# An antibody interface with a creatinase N-terminal domain

The target is a creatinase N-terminal domain-containing protein from Oribacterium sp. oral taxon 078.

Target sequence: MERKRESRLSELSQIVSLLLEKKPETEFLLLSPLRSSYLSGDYGLLVTACDRELYLDLSEEEAFLPVPELREQIEEDLSAFPSGEEREKRRLLGAELYEAELERFFSELCSELGERLLAEGRRVFFGFGIYMERVDPLFSSGELSLS

Starting antibody Fv, with each chain numbered sequentially: VH: DVQLQESGPSLVKPSQTLSLTCSVTGDSITKYRLSWIRKFPGNRLEYMGYVRGKGTTYYNPSLKSRISITRDTSKNQYYLDLNSVTTEDTATYYCANLTRDYWGQGTLVTVSA VL: DIVLTQSPATLSVTPGNSVSLSCRASQSVINQLHWYQQKSHESPRLLIKYASILQSGIPSRFSGSGSGTDFTLSINSVETEDFGMYFCQQSISLNYTFGGGTKLEIK

Structure prediction before any mutation:
Amino acid sequence: MERKRESRLSELSQIVSLLLEKKPETEFLLLSPLRSSYLSGDYGLLVTACDRELYLDLSEEEAFLPVPELREQIEEDLSAFPSGEEREKRRLLGAELYEAELERFFSELCSELGERLLAEGRRVFFGFGIYMERVDPLFSSGELSLS
Amino acid sequence: DVQLQESGPSLVKPSQTLSLTCSVTGDSITKYRLSWIRKFPGNRLEYMGYVRGKGTTYYNPSLKSRISITRDTSKNQYYLDLNSVTTEDTATYYCANLTRDYWGQGTLVTVSA
Amino acid sequence: DIVLTQSPATLSVTPGNSVSLSCRASQSVINQLHWYQQKSHESPRLLIKYASILQSGIPSRFSGSGSGTDFTLSINSVETEDFGMYFCQQSISLNYTFGGGTKLEIK
Repeated sequence: MERKRESRLSELSQIVSLLLEKKPETEFLLLSPLRSSYLSGDYGLLVTACDRELYLDLSEEEAFLPVPELREQIEEDLSAFPSGEEREKRRLLGAELYEAELERFFSELCSELGERLLAEGRRVFFGFGIYMERVDPLFSSGELSLS
Repeated sequence: DVQLQESGPSLVKPSQTLSLTCSVTGDSITKYRLSWIRKFPGNRLEYMGYVRGKGTTYYNPSLKSRISITRDTSKNQYYLDLNSVTTEDTATYYCANLTRDYWGQGTLVTVSA
Repeated sequence: DIVLTQSPATLSVTPGNSVSLSCRASQSVINQLHWYQQKSHESPRLLIKYASILQSGIPSRFSGSGSGTDFTLSINSVETEDFGMYFCQQSISLNYTFGGGTKLEIK
């Protein structure tokens, strides 16, 4: 578990560095599960770099972060059910639970990465949520300011 | 419906500047990142660089001394200038928004005396 | 530069058969590896993004797999419209690079 967390932190850090280099004006890094990909087994998060317009920022940059341990967990949980229609039905019905687990897990990683970036003089906001709907905060360097 | 179209000369002499235009219809370019990519004879693709709608650029280090990528938001156009060309610059040149998978049709530029 | 090595250079196949195309990176690109198709006299078209995510409008006979340095594009039951060039491309660094391509041709 802890080794896999370090691997995801390393990969997230690489992707964030790339996005910040692509889009220096980034203020927000938004993590979004790709629900349409669950049926294909593409478990992971879309990471979107935006300015303060968030999803209205048409100049956003994005990358995908795979979370293979989520695939492993989902397939193990589903193995308790008959194959075929019943298993796929439960995969879709359980999506919100797995997304809540992703949010909790990445809240820890984004806090750690956010503190590293702040120590380097880079201010960002990390958020989690469904693409184009809402954003729940995971980290904000702005909360540390007196303003 | 967004469309990209390259235009410019099909023949350029060695030592001259290759200048191409990418015209965008169906949307404003003020927020787009546009890339230039070229395909050499023999099917080798090379990423040349980009310009963002706010003017930030990136250039392939192998071209950095010779390349300029610019835009004119009032004309909804992007430009590629490649200085001091040689026959090795003969290629099909594409403008593209790689994020949205929008590509121009490509334009063949031959560098020959 | 990150070198992407595609193999084989040419793949001859009878329509209806399945094929796999390889792309190997000189260093890890995580999953920031994309697959394009280019037919004669056409512009490239994105098939697969991020190693395995099939793009809208692309037939389900196409699939991608792999991570890190070793990637595969698979075509199940090749159709005559699938013949052409296939390129992989990495986006883990600003200096995007493409593989040398695989030509898929009729046997």

All structures and binding changes here are computed predictions, not laboratory measurements.

## The light-chain loops

What happens if light-chain Tyr50, in CDR-L2, becomes Lys? The predicted effect is strongly negative. The tyrosine rests against the target's strand residues Ala63 and Phe64, whereas the mutant cannot be reliably placed on the target. A flexible, charged chain is probably a poor substitute for a ring on this nonpolar patch.

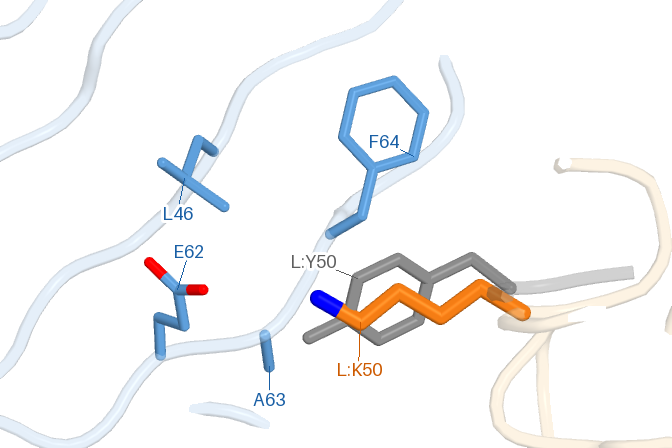
Light-chain Tyr50 to Lys beside target Leu46, Glu62, Ala63 and Phe64, with the old side chain gray, the new one orange and the target's residues blue. Each close-up shows one of several predicted models, with close polar atoms joined by dashes; the text goes by what most predictions agree on, which may be fewer bonds.

What about two light-chain replacements, Ile30 to Leu in CDR-L1 and Leu94 to Arg in CDR-L3? Their predicted effect is positive, and this mutant becomes the current lead. Ile30 touches the target's Glu11, Gln14, Ile15 and Pro66, while Leu30 keeps only Gln14. Arg94 retains target Lys22 but leaves Glu21. Elsewhere, the heavy chain gains contacts with target Leu58 and Ser59. The thinner local contacts do not explain the gain, and neither replacement can be credited alone.

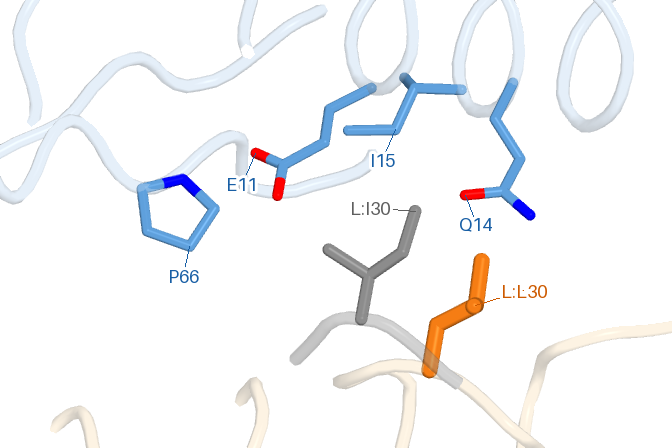
Light-chain Ile30 to Leu, with target Glu11, Gln14, Ile15 and Pro66.

How does light-chain Tyr50 to Phe fare? The predicted effect is positive, making this the current lead. The ring keeps the target's Leu46, Ala63 and Phe64 and adds Glu62. Only a hydroxyl has been removed, so the patch seems to prefer a ring with no polar group to accommodate.

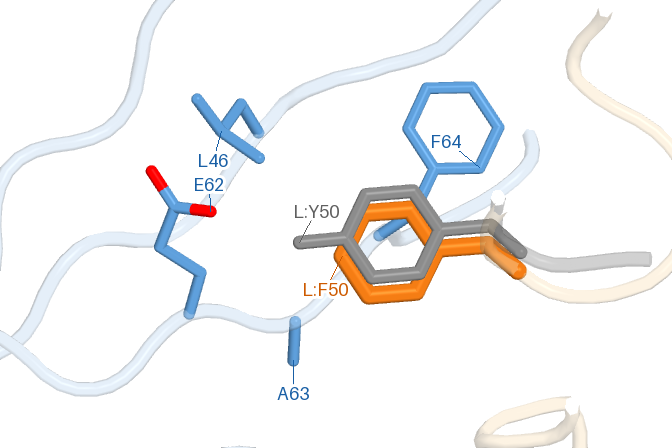
Light-chain Tyr50 to Phe, with target Leu46, Glu62, Ala63 and Phe64.

Suppose light-chain Phe50 returns to Tyr while Ser52 in the same loop becomes Lys? The predicted effect is neutral, so the current lead stays. Tyr50 gives up target Glu62, and Lys52 lies against target Asp42 where serine made a hydrogen bond. Lysine near an acid might offset the less favorable tyrosine, although no salt bridge appears.

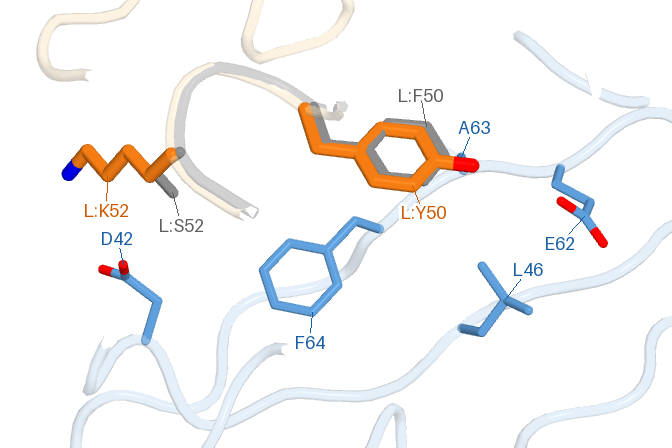
Light-chain Phe50 to Tyr and Ser52 to Lys, with target Asp42, Leu46, Glu62, Ala63 and Phe64.

## Across the two chains

What follows from heavy-chain Tyr32 to Ser, in CDR-H1, with light-chain Ile53 to His, in CDR-L2? Here the predicted effect is negative. Tyr32 leans on the target's loop residue Leu58, which the short serine only grazes. His53 touches target Leu34 in place of isoleucine's partners Ser37, Asp42 and Phe64. Both positions lose packing, so either could be responsible.

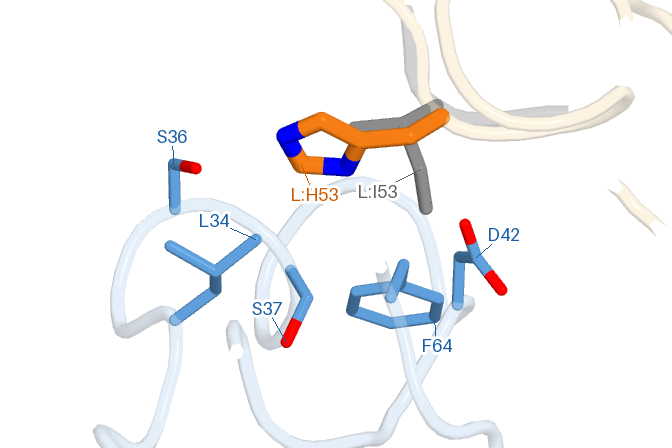
Light-chain Ile53 to His, with target Leu34, Ser36, Ser37, Asp42 and Phe64.

And heavy-chain Arg33 to Met, in CDR-H1, alongside light-chain Phe50 to Leu? The predicted effect is sharply negative, with no dependable binding arrangement. Arg33 forms a salt bridge with target Glu61 and a hydrogen bond to the backbone of target Glu60, which methionine's side chain cannot reproduce. Leucine, meanwhile, removes the ring from the target's Phe64 patch. This pair cannot tell us which loss matters more.

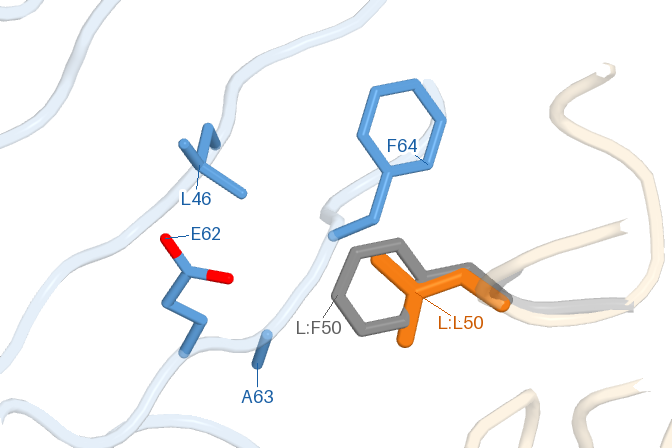
Light-chain Phe50 to Leu, laid onto the earlier design's pose, with target Leu46, Glu62, Ala63 and Phe64.

What does heavy-chain Arg52 to Leu, in CDR-H2, do together with light-chain Asn31 to His, in CDR-L1? The pair has a positive predicted effect and gives the new current lead. Arg52 makes salt bridges with target Glu25 and Glu61 and hydrogen bonds to the target backbone, but it also sits near the like charge of target Lys23. Leucine simply packs against that lysine. His31 exchanges a hydrogen bond to the backbone of target Phe64 for packing on Phe64 and Pro66. Heavy-chain Lys31 and Arg33 also gain hydrogen bonds from their backbones to target Ser59. Relieved repulsion and better packing may together outweigh the lost polar contacts.

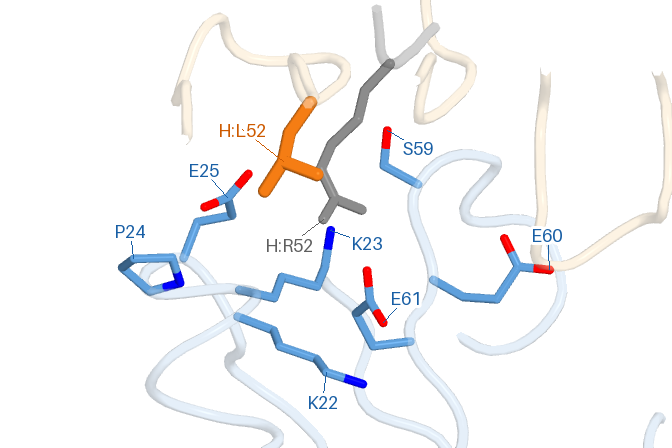
Heavy-chain Arg52 to Leu, with target Lys22, Lys23, Pro24, Glu25, Ser59, Glu60 and Glu61.

What if heavy-chain Leu52 and light-chain Ser52 both become Gln? The predicted effect is negative, and large. The heavy-chain glutamine hydrogen-bonds to target Glu25 but abandons Lys23, and heavy-chain Arg33 and Gly53 lose their bonds to target Ser59. The light-chain glutamine forfeits serine's hydrogen bonds to target Ser40 and Asp42. The new bonds apparently do not repay these losses.

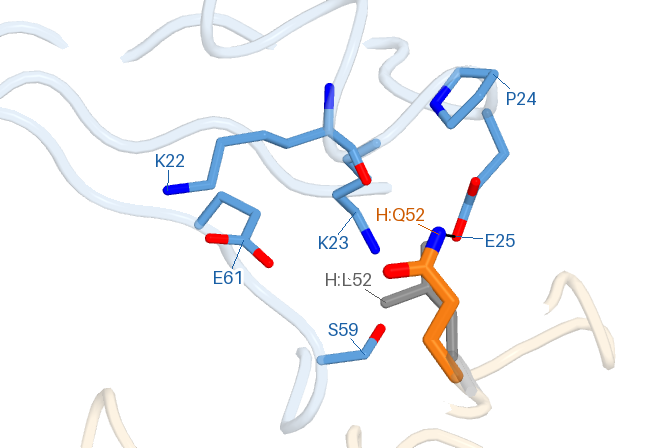
Heavy-chain Leu52 to Gln, with target Lys22, Lys23, Pro24, Glu25, Ser59 and Glu61.

## CDR-L1 and its neighbors

How does the light chain take Leu30 to Gln plus His31 to Phe? A strongly negative effect is predicted. Leu30 packs against Gln14 on a target helix, which Gln30 hardly reaches. Phe31 keeps target Phe64 and Pro66 and adds Asp42, but light-chain Tyr96 loses its hydrogen bond to target Lys22. Weaker helix packing or a nonpolar ring beside an acid could each contribute.

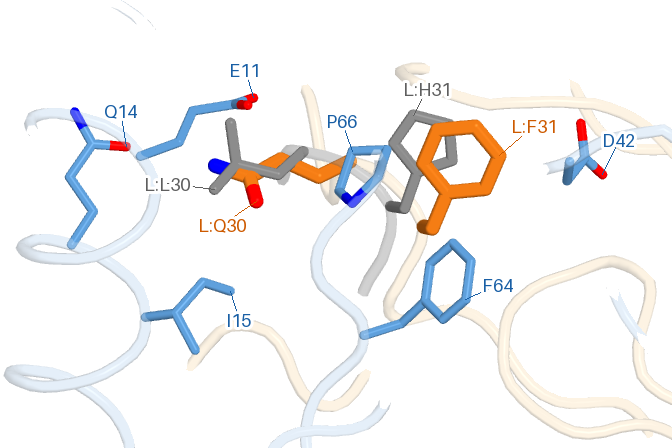
Light-chain His31 to Phe and Leu30 to Gln, with target Glu11, Gln14, Ile15, Asp42, Phe64 and Pro66.

What comes of light-chain Gln32 to Asp with Ser52 to Lys? The predicted effect is heavily negative. Gln32 packs on target Ala63 and hydrogen-bonds to the backbone of target Phe64, and the shorter, charged aspartate keeps neither interaction intact. Lys52 rests on target Asp42 without serine's two hydrogen bonds. Lys52 appeared in a neutral mutant earlier, which casts suspicion on Asp32, though the background differs.

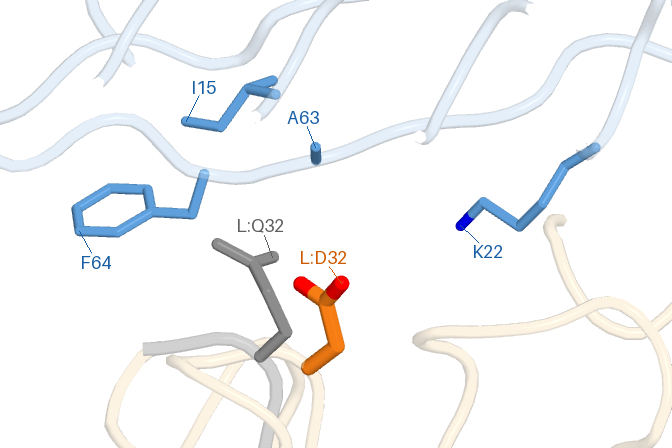
Light-chain Gln32 to Asp, with target Ile15, Lys22, Ala63 and Phe64.

## CDR-L2 and the third loops

What happens when heavy-chain Asn97, in CDR-H3, becomes Ser and light-chain Ile53 becomes Val? The predicted effect is very negative. Asn97 only brushes target Leu58, and serine finds no lasting partner. Valine retains target Ser36 and Ser37 but loses Leu34. These small changes hardly explain so large a drop. However, heavy-chain Lys31, Arg33 and Gly53 all lose their backbone bonds to target Ser59, suggesting a wider shift.

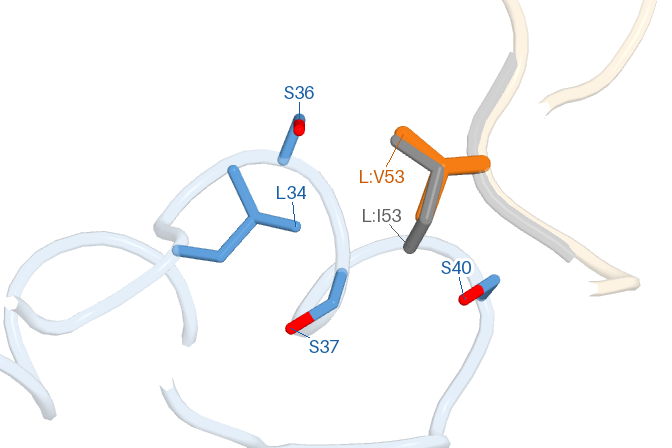
Light-chain Ile53 to Val, with target Leu34, Ser36, Ser37 and Ser40.

Consider light-chain Phe50 to Val with Tyr96 to Trp, in CDR-L3: what results? The predicted effect is severely negative, and the placement on the target becomes uncertain. Valine probably covers too little of the target's Phe64 patch. Tyr96 both packs on target Lys22 and hydrogen-bonds to it, and the bulkier tryptophan lacks its hydroxyl. Either replacement could unsettle the interface.

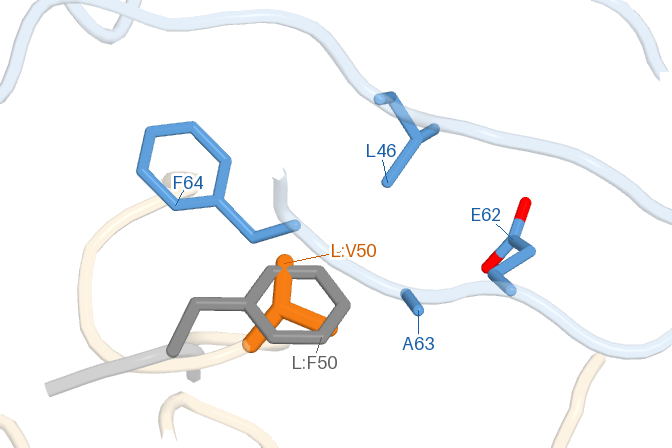
Light-chain Phe50 to Val, with target Leu46, Glu62, Ala63 and Phe64.

What about light-chain Ser52 to Thr and Arg94 to Ser? This mutant's predicted effect is negative. Threonine keeps the hydrogen bond to target Asp42 but drops the one to Ser40. In the current lead, Arg94 packs against target Glu21 and Lys22 and forms a salt bridge with Glu21, while serine scarcely touches them. Lost reach and charge are plausible causes, though threonine may share responsibility.

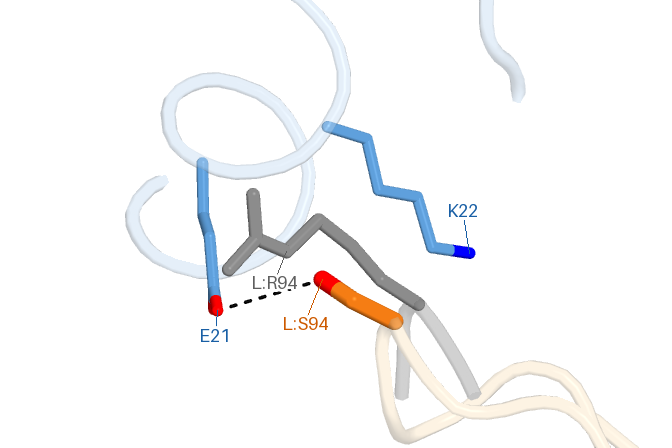
Light-chain Arg94 to Ser, with target Glu21 and Lys22.

What does light-chain Phe50 to Leu do by itself? The predicted effect is strongly negative. Leucine still touches target Glu62, Ala63 and Phe64 but no longer reaches Leu46, and heavy-chain Arg33 and Gly53 lose their bonds to target Ser59. Being nonpolar seems insufficient here, and the ring's breadth probably helps seat both chains. This also means that the earlier drop with heavy-chain Met33 need not have come from the methionine.

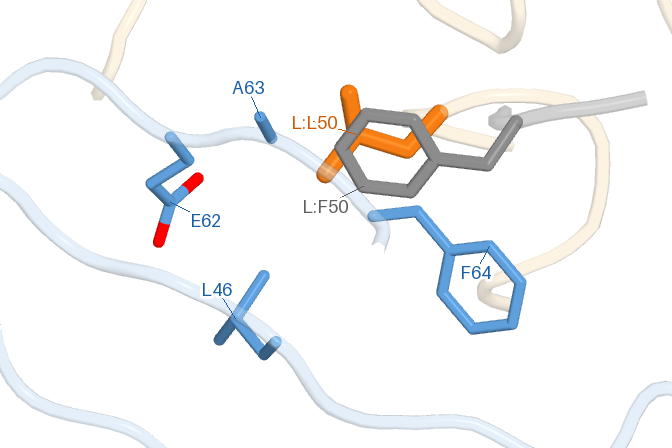
Light-chain Phe50 to Leu, with target Leu46, Glu62, Ala63 and Phe64.

## The whole interface

The best design overall carries heavy-chain Arg52 to Leu and light-chain Ile30 to Leu, Asn31 to His, Tyr50 to Phe and Leu94 to Arg. Its predicted binding is far better than the starting antibody's, and its interface is modelled with confidence.

Final sequence: VH: DVQLQESGPSLVKPSQTLSLTCSVTGDSITKYRLSWIRKFPGNRLEYMGYVLGKGTTYYNPSLKSRISITRDTSKNQYYLDLNSVTTEDTATYYCANLTRDYWGQGTLVTVSA VL: DIVLTQSPATLSVTPGNSVSLSCRASQSVLHQLHWYQQKSHESPRLLIKFASILQSGIPSRFSGSGSGTDFTLSINSVETEDFGMYFCQQSISRNYTFGGGTKLEIK

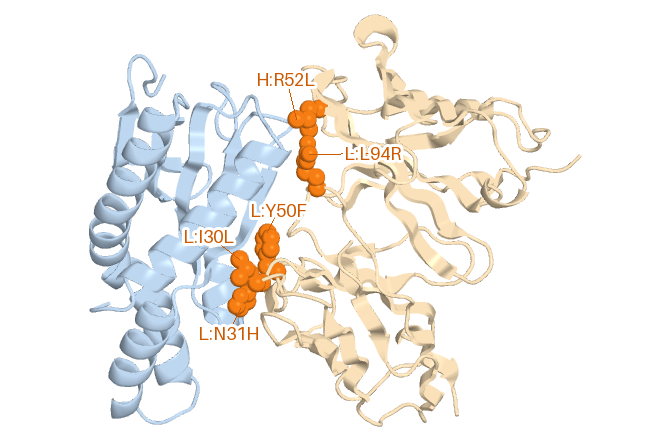
The final complex, with the target pale blue, the antibody pale orange and side chains that differ from the start as orange spheres.

So what does this target want? Most clearly, the predictions favor an aromatic ring at light-chain position 50, over target Leu46 and Glu62 through Phe64. Phe does best, Tyr is tolerated, and Lys and Leu should be avoided.

The other preferences rest on paired replacements and are less certain. In the light chain, the predictions favor Leu30 against the target helix, His31 over target Pro66 and Gln32 reaching the target backbone. They also favor a small hydrogen-bonding Ser52 near target Ser40 and Asp42, a nonpolar Ile53 reaching target Leu34, and Arg94 and Tyr96 at target Glu21 and Lys22.

In the heavy chain, they favor Tyr32 on target Leu58, Arg33 paired with target Glu61, and an uncharged, nonpolar Leu52 beside target Lys23. Avoid shortening side chains that only just reach their partners, and preserve the heavy-chain backbone bonds to target Ser59, whose loss accompanies several of the large predicted setbacks.